Researcher: An arginine stands out beside a largely hydrophobic patch on our target, an HU domain-containing protein.

The target sequence is: MSDKKDLSIYIEAIKARFAMTDDENKATHKLSTKEVADAINELNPSCAASAQDVYDAMFEAGFVFRAPRGTSGLRFKWLLIEK

The starting binder, a 94-residue minibinder, is: PSLAERRLIRELERLIREMEERPEDFWEILERFVRTAKELLALRSPEVIARDPALRAAKIKVFFIEAIAGPGMQELINPKDVIRYAKELVKKLQ

In silico complex, binder last:
Amino acid sequence: MSDKKDLSIYIEAIKARFAMTDDENKATHKLSTKEVADAINELNPSCAASAQDVYDAMFEAGFVFRAPRGTSGLRFKWLLIEK
Amino acid sequence: PSLAERRLIRELERLIREMEERPEDFWEILERFVRTAKELLALRSPEVIARDPALRAAKIKVFFIEAIAGPGMQELINPKDVIRYAKELVKKLQ
Repeated sequence: MSDKKDLSIYIEAIKARFAMTDDENKATHKLSTKEVADAINELNPSCAASAQDVYDAMFEAGFVFRAPRGTSGLRFKWLLIEK
Repeated sequence: PSLAERRLIRELERLIREMEERPEDFWEILERFVRTAKELLALRSPEVIARDPALRAAKIKVFFIEAIAGPGMQELINPKDVIRYAKELVKKLQ
């Protein structure tokens, strides 16, 4: 069972080090929701975060989710800039 | 891998052993680990990293370790989980 409170600590850690962007060319990191969920769950297995939990948490935090130009929606990525 | 890359990989392995041997210095050693890992990734081109699933996973792991190494997060994160995560990161860099 995942807990939104547990995800918020990882989201806040990300926000401390990375800004969001809507410009693909400025992004230093482009992460899929699954990649983020897999990384969180590997770091803290008890979290058991679903991709939906991660999407909701990142969207609520104001991160930007975009498809690379000329690609299908299956390639949507979160766009981050290292501060 | 180049000589510089092999040196950095060995340094990452050494830092993991230090984290295990000196738990009182864990967060300081982790910062050195992050810097070293970022240096290693910088030696590899963005195109190579993007095309290699293992290197993409490694870049994501460095991203998360750097985020959690900051102040305010240290009381919430279990060092044993981070060490395991760092070992998996090094495997993907080799």

How do they meet?

Modeller: Every structure and binding effect here is a computational prediction, not a measurement. The binder's helix 4 lays F63 and F64 against the hydrophobic patch, while its R56 and K61 form salt bridges with target E35 and E42. Each round mutates the best design so far.

Researcher: In the model, do K59D and F63Q tighten or loosen the complex?

Modeller: They loosen the predicted complex greatly, so the starting design stays. On helix 4, binder K59 hydrogen-bonds to the backbone of target T28, and binder F63 rests against target I14, F18, H29, L31 and L80. The variant has no reliable pose, so its contacts are unknown. Either the reversed charge or a polar amide in that greasy pocket could be responsible.

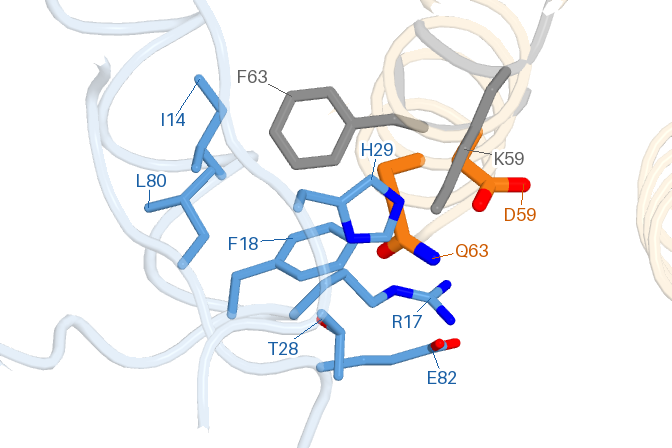
F63Q and K59D are overlaid on the earlier pose, with old side chains gray, new ones orange, and target residues including F18, T28 and H29 blue. In every panel, a dashed line is a polar contact in that particular model; the text goes by what most predictions agree on, which may be fewer bonds.

Researcher: Is F63M better, worse or the same for binding?

Modeller: About the same, by prediction, and it is not kept. Methionine loses target I14 but still reaches F18, H29, L31 and L80, suggesting that a flexible hydrophobic chain can stand in for the ring.

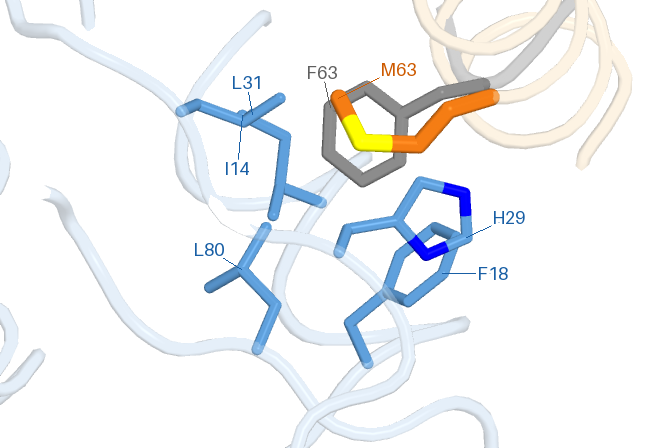
F63M is shown with target I14, F18, H29, L31 and L80.

Researcher: Is D81N something I'd regret ordering, binding-wise?

Modeller: No, predicted binding improves greatly, making this the best design so far. The aspartate on binder helix 5 only grazes target L43 and P45, whereas asparagine settles against both. A neutral amide is probably easier to bury beside nonpolar residues than a charge. Elsewhere, binder R56 gains a hydrogen bond to the backbone of target K30.

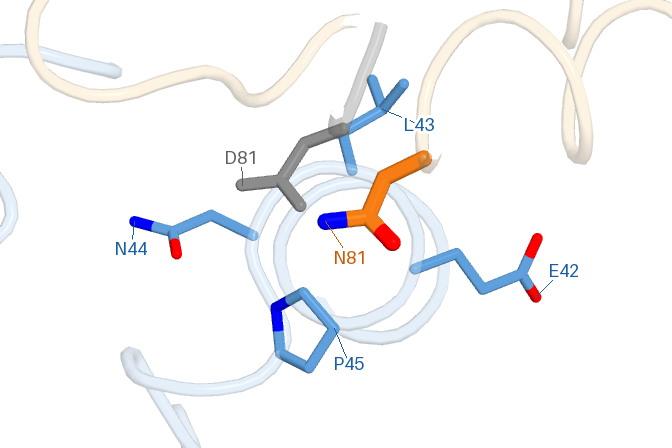
D81N is shown with target E42, L43, N44 and P45.

Researcher: Do F64Y, I68G and N81E tighten or loosen the modelled complex?

Modeller: They loosen it sharply in the model and are dropped. Beforehand, binder F64 touches target L31, E35, V36 and A39, binder I68 meets target Y10 and L43, and binder N81 meets target L43 and P45. The variant cannot be placed with confidence. A buried hydroxyl, a helix-weakening glycine and the restored charge are all plausible causes.

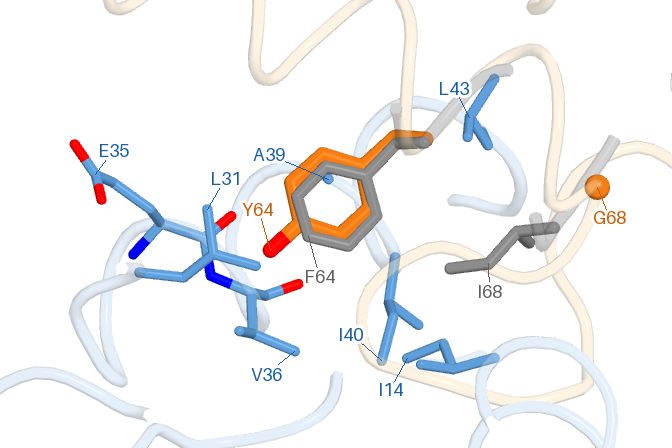
F64Y and I68G are overlaid on the earlier pose near target L31, V36, A39 and L43.

Researcher: Is K61R with I68F better, worse or the same as the best design so far?

Modeller: Better in predicted binding, and both carry forward. Binder R61 keeps the salt bridge to target E42. Along the same helix, isoleucine reaches just target Y10 and L43, while phenylalanine adds A13, I14, A39 and I40. The ring seems to fill the space between the target's helices, though neither mutation is tested alone.

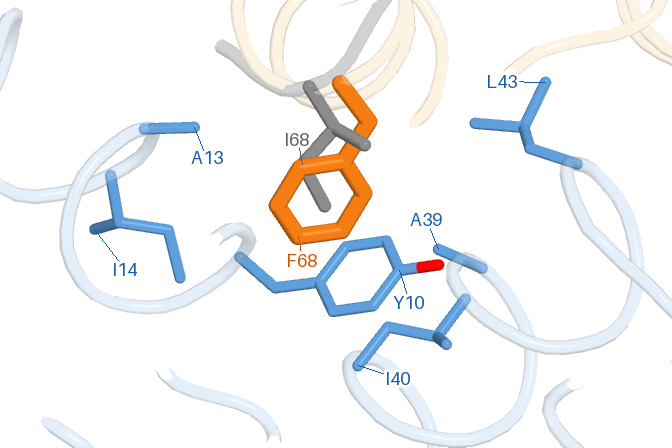
I68F is shown with target Y10, A13, I14, A39, I40 and L43.

Researcher: Would I regret ordering L76Y?

Modeller: Not really; computed binding is about unchanged, and leucine stays. In this binder loop, leucine touches target I9, Y10 and N44, but tyrosine touches only I9. The other two contacts apparently matter little.

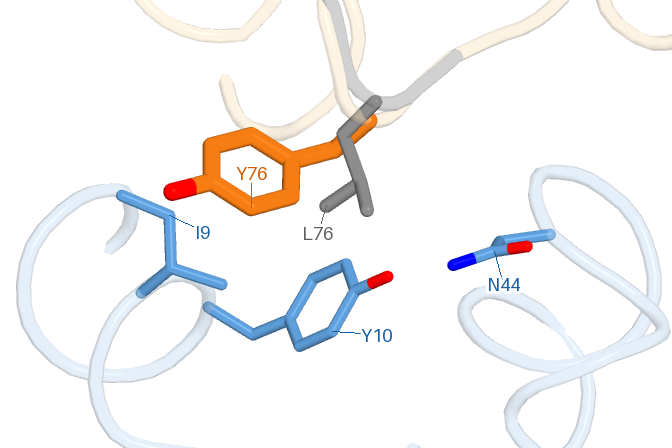
L76Y is shown with target I9, Y10 and N44.

Researcher: Do F63W and E66D make the complex tighter or looser?

Modeller: Much looser, as modelled, so neither is kept. Tryptophan holds on to target F18 and H29 but loses I14, L31 and L80, perhaps because it is too bulky to sit in the pocket. Binder E66 lies along target R17 and forms a salt bridge with it; the shorter aspartate has only a backbone hydrogen bond to it. Either loss could matter.

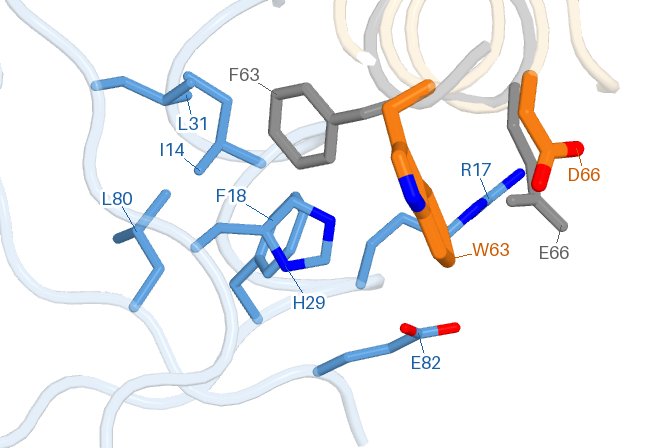
F63W and E66D are shown with target I14, R17, F18, H29 and L31.

Researcher: Is the K59R and F64Y variant better, worse or the same?

Modeller: Far worse in predicted binding, and it is discarded. Arginine gives up the lysine's hydrogen bond to target T28 and scarcely reaches H29. Tyrosine keeps target V36 and A39 but loses L31 and E35, possibly because its hydroxyl is awkward to bury. Binder R56 also loses its bonds to target K30 and E35.

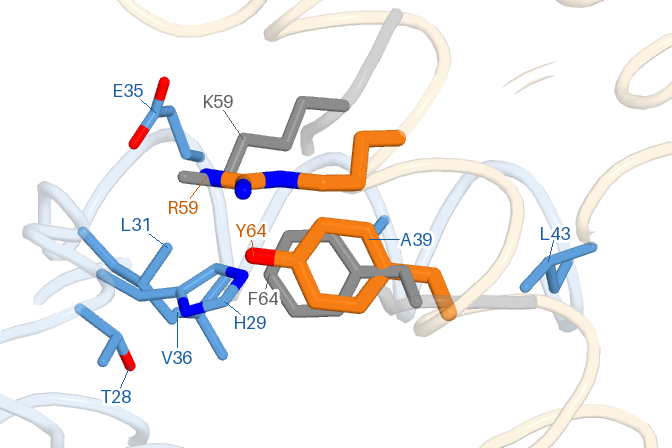
F64Y and K59R are shown with target T28, H29, L31, E35, V36 and A39.

Researcher: Are E28R, E39R and I65M mutations I'd regret ordering?

Modeller: Not really; binding is expected to stay about level, and they are not adopted. Binder positions 28 and 39 on helix 2, and 65 on helix 4, make no lasting contact with the target before or after. That may be why even two charge reversals are tolerated.

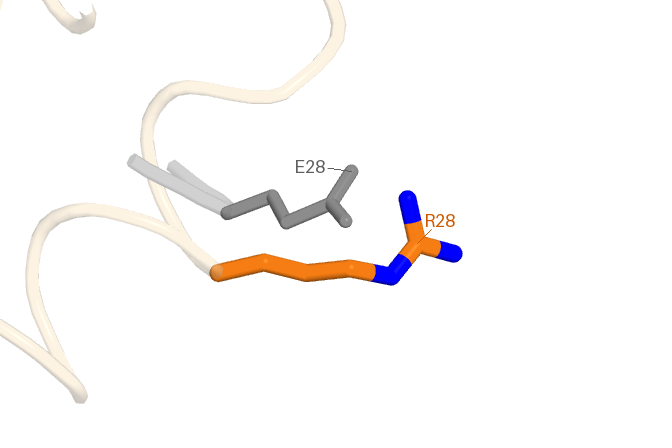
E28R is shown, with no target residue near enough to draw.

Researcher: Do F68A, L76M and R84K tighten or loosen the complex?

Modeller: They loosen the computed complex severely and are set aside. Alanine merely brushes target L43, giving up the ring's broad contact. Methionine keeps only target I9, and on helix 5 lysine loses the arginine's faint touch on target E42. The space vacated by the ring is the likeliest cause, but that is an inference.

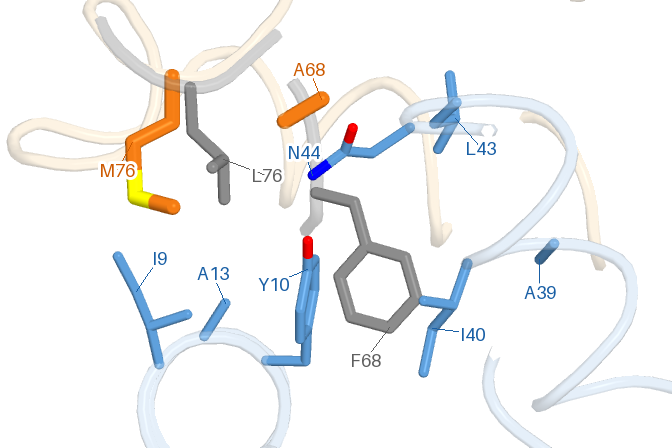
F68A and L76M are shown with target I9, Y10, I40, L43 and N44.

Researcher: With R56F, A67L and F68W, is binding better, worse or the same?

Modeller: Far worse, the model predicts, so none carries forward. Binder F56 cannot make the arginine's bonds to target K30 and E35. Yet leucine sits more firmly than alanine on target A13 and adds I14, while tryptophan keeps broad contact and hydrogen-bonds to the backbone of target Y10. The extra bulk may displace helix 4, since binder K59 loses target T28 and H29.

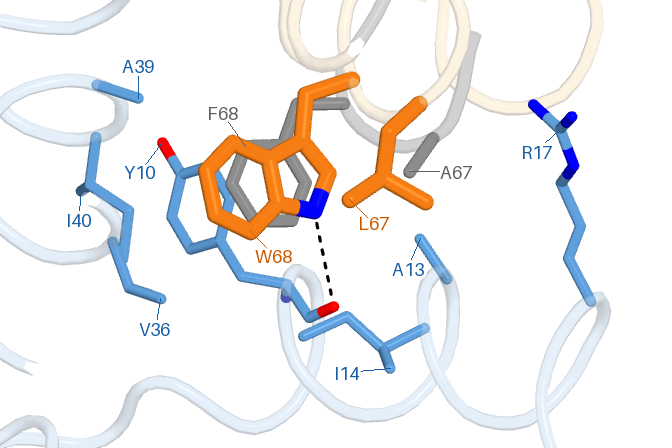
F68W and A67L are shown with target Y10, A13, I14, V36 and I40.

Researcher: Would I regret an order for F63I, F68L and I77F?

Modeller: Probably; predicted binding gets worse, and the best design so far stands. Isoleucine retains only target F18 and H29, and leucine only target Y10, I40 and L43. In the loop, binder F77 adds target Y10 and N44 to the existing L43 contact, which seemingly cannot offset the thinner packing along helix 4.

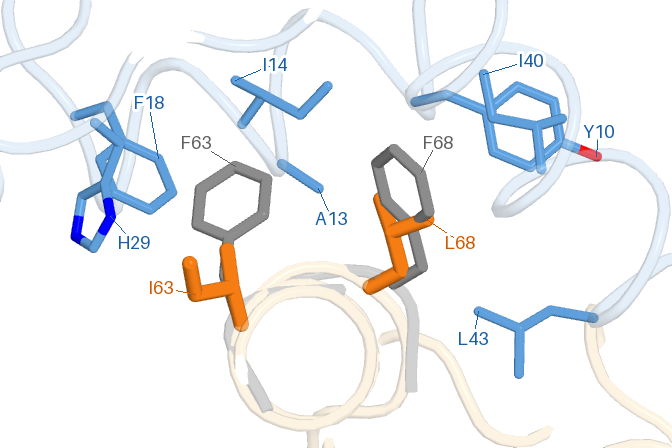
F68L and F63I are shown with target Y10, I14, F18, H29, I40 and L43.

Researcher: Is the complex tighter or looser with E66A, F68A and R84Q?

Modeller: Looser in the model, so they are left behind. Binder A66 has a backbone hydrogen bond to target R17 but no salt bridge, binder A68 hardly reaches target L43, and glutamine loses the light contact with target E42. Binder E31 picks up a salt bridge to target R17, which might soften the loss.

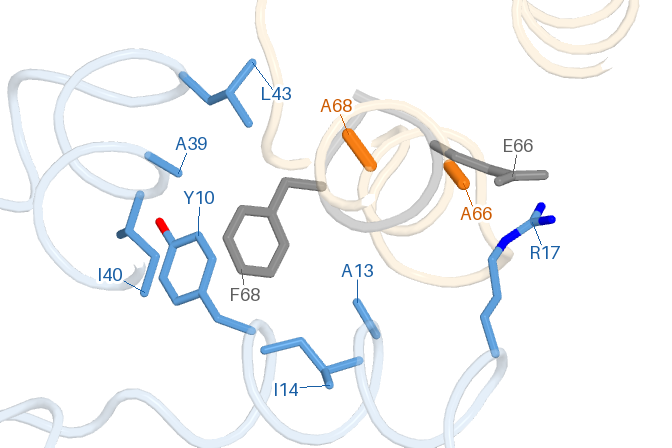
F68A and E66A are shown with target Y10, I14, R17, I40 and L43.

Researcher: Is G72A better, worse or the same?

Modeller: Much the same in computed binding, so glycine remains. Either residue in this binder loop only skims target I9, so the added methyl appears to have little to hold.

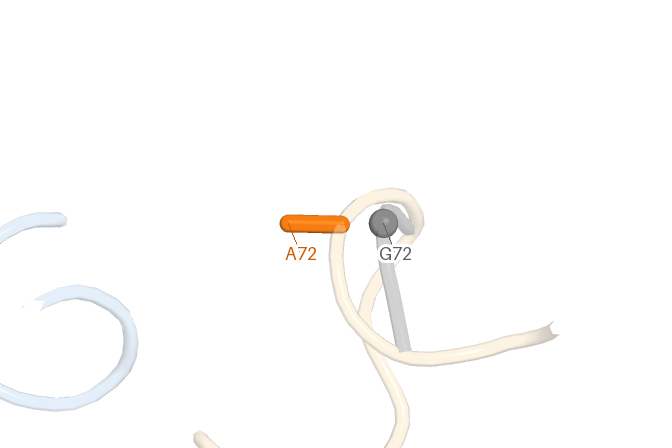
G72A is shown, with no target residue close enough to include.

Researcher: Would I regret ordering D52N, I60Y and F63M together?

Modeller: No, predicted binding improves, and this becomes the best design so far. On helix 4, isoleucine touches only target L31; tyrosine spreads over H29, K30, L31 and E35 and hydrogen-bonds to the K30 backbone. Meanwhile binder R56 loses its bonds to target K30 and E35, but also escapes the like charge of target K77.

Methionine keeps target F18, H29 and L31 while losing I14 and L80, and binder loop position 52 has no stable contact either way. Since F63M alone is about neutral in an earlier design, tyrosine is the likeliest contributor, though no variant isolates it.

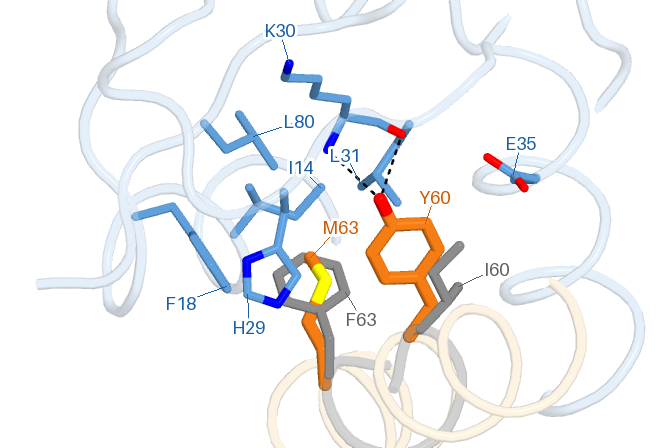
F63M and I60Y are shown with target F18, H29, K30, L31 and E35.

Researcher: Does L76I tighten or loosen the complex?

Modeller: Neither; modelled binding is essentially unchanged, and leucine stays. Both isomers rest against target I9, so their branching seems unimportant here.

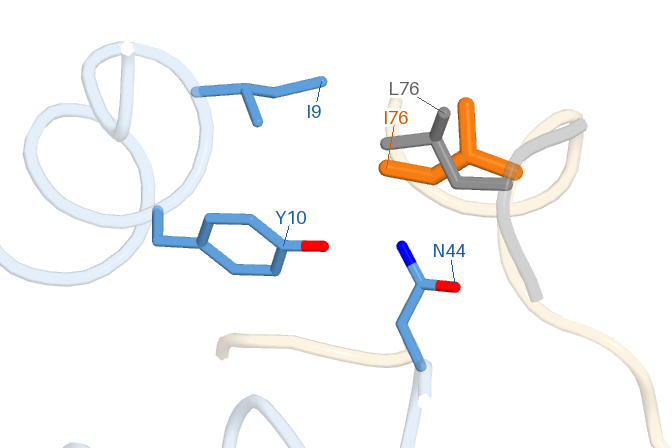
L76I is shown with target I9, Y10 and N44.

Researcher: Which design is best overall?

Modeller: The one carrying D52N, I60Y, K61R, F63M, I68F and D81N. It is predicted to bind far better than the start, with a confidently modelled interface.

Its sequence is: PSLAERRLIRELERLIREMEERPEDFWEILERFVRTAKELLALRSPEVIARNPALRAAKYRVMFIEAFAGPGMQELINPKNVIRYAKELVKKLQ

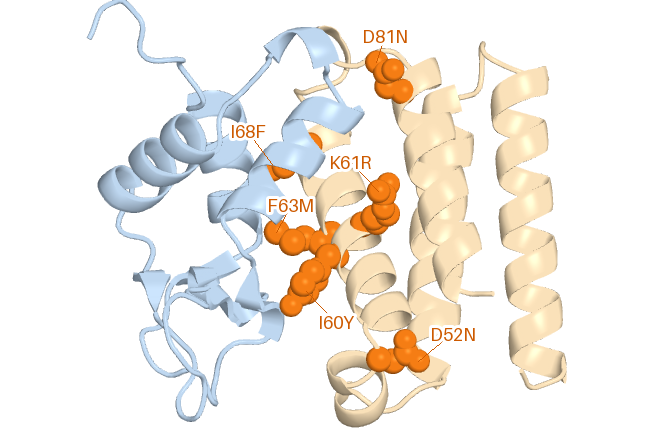
The final complex is shown with the target pale blue, the binder pale orange, and side chains that differ from the start as orange spheres.

Researcher: What does this target want from a binder?

Modeller: The predictions favor a helix with well-fitted hydrophobic side chains: phenylalanine at binder position 68 between the target's helices, phenylalanine at 64 against target V36 and A39, and methionine or phenylalanine at 63 against target F18 and H29. Around these, they favor binder Y60 and K59 bonding to the target's strand backbone, a positive residue at 61 facing target E42, and binder E66 beside target R17. The clearest single preference is for neutral asparagine over aspartate at binder position 81, beside target L43 and P45.

They disfavor binder variants with a smaller residue or tryptophan at 68, tyrosine at 64, glutamine, isoleucine or tryptophan at 63, or aspartate or arginine at 59. Each of those warnings comes from combined mutations, so the individual blame remains uncertain.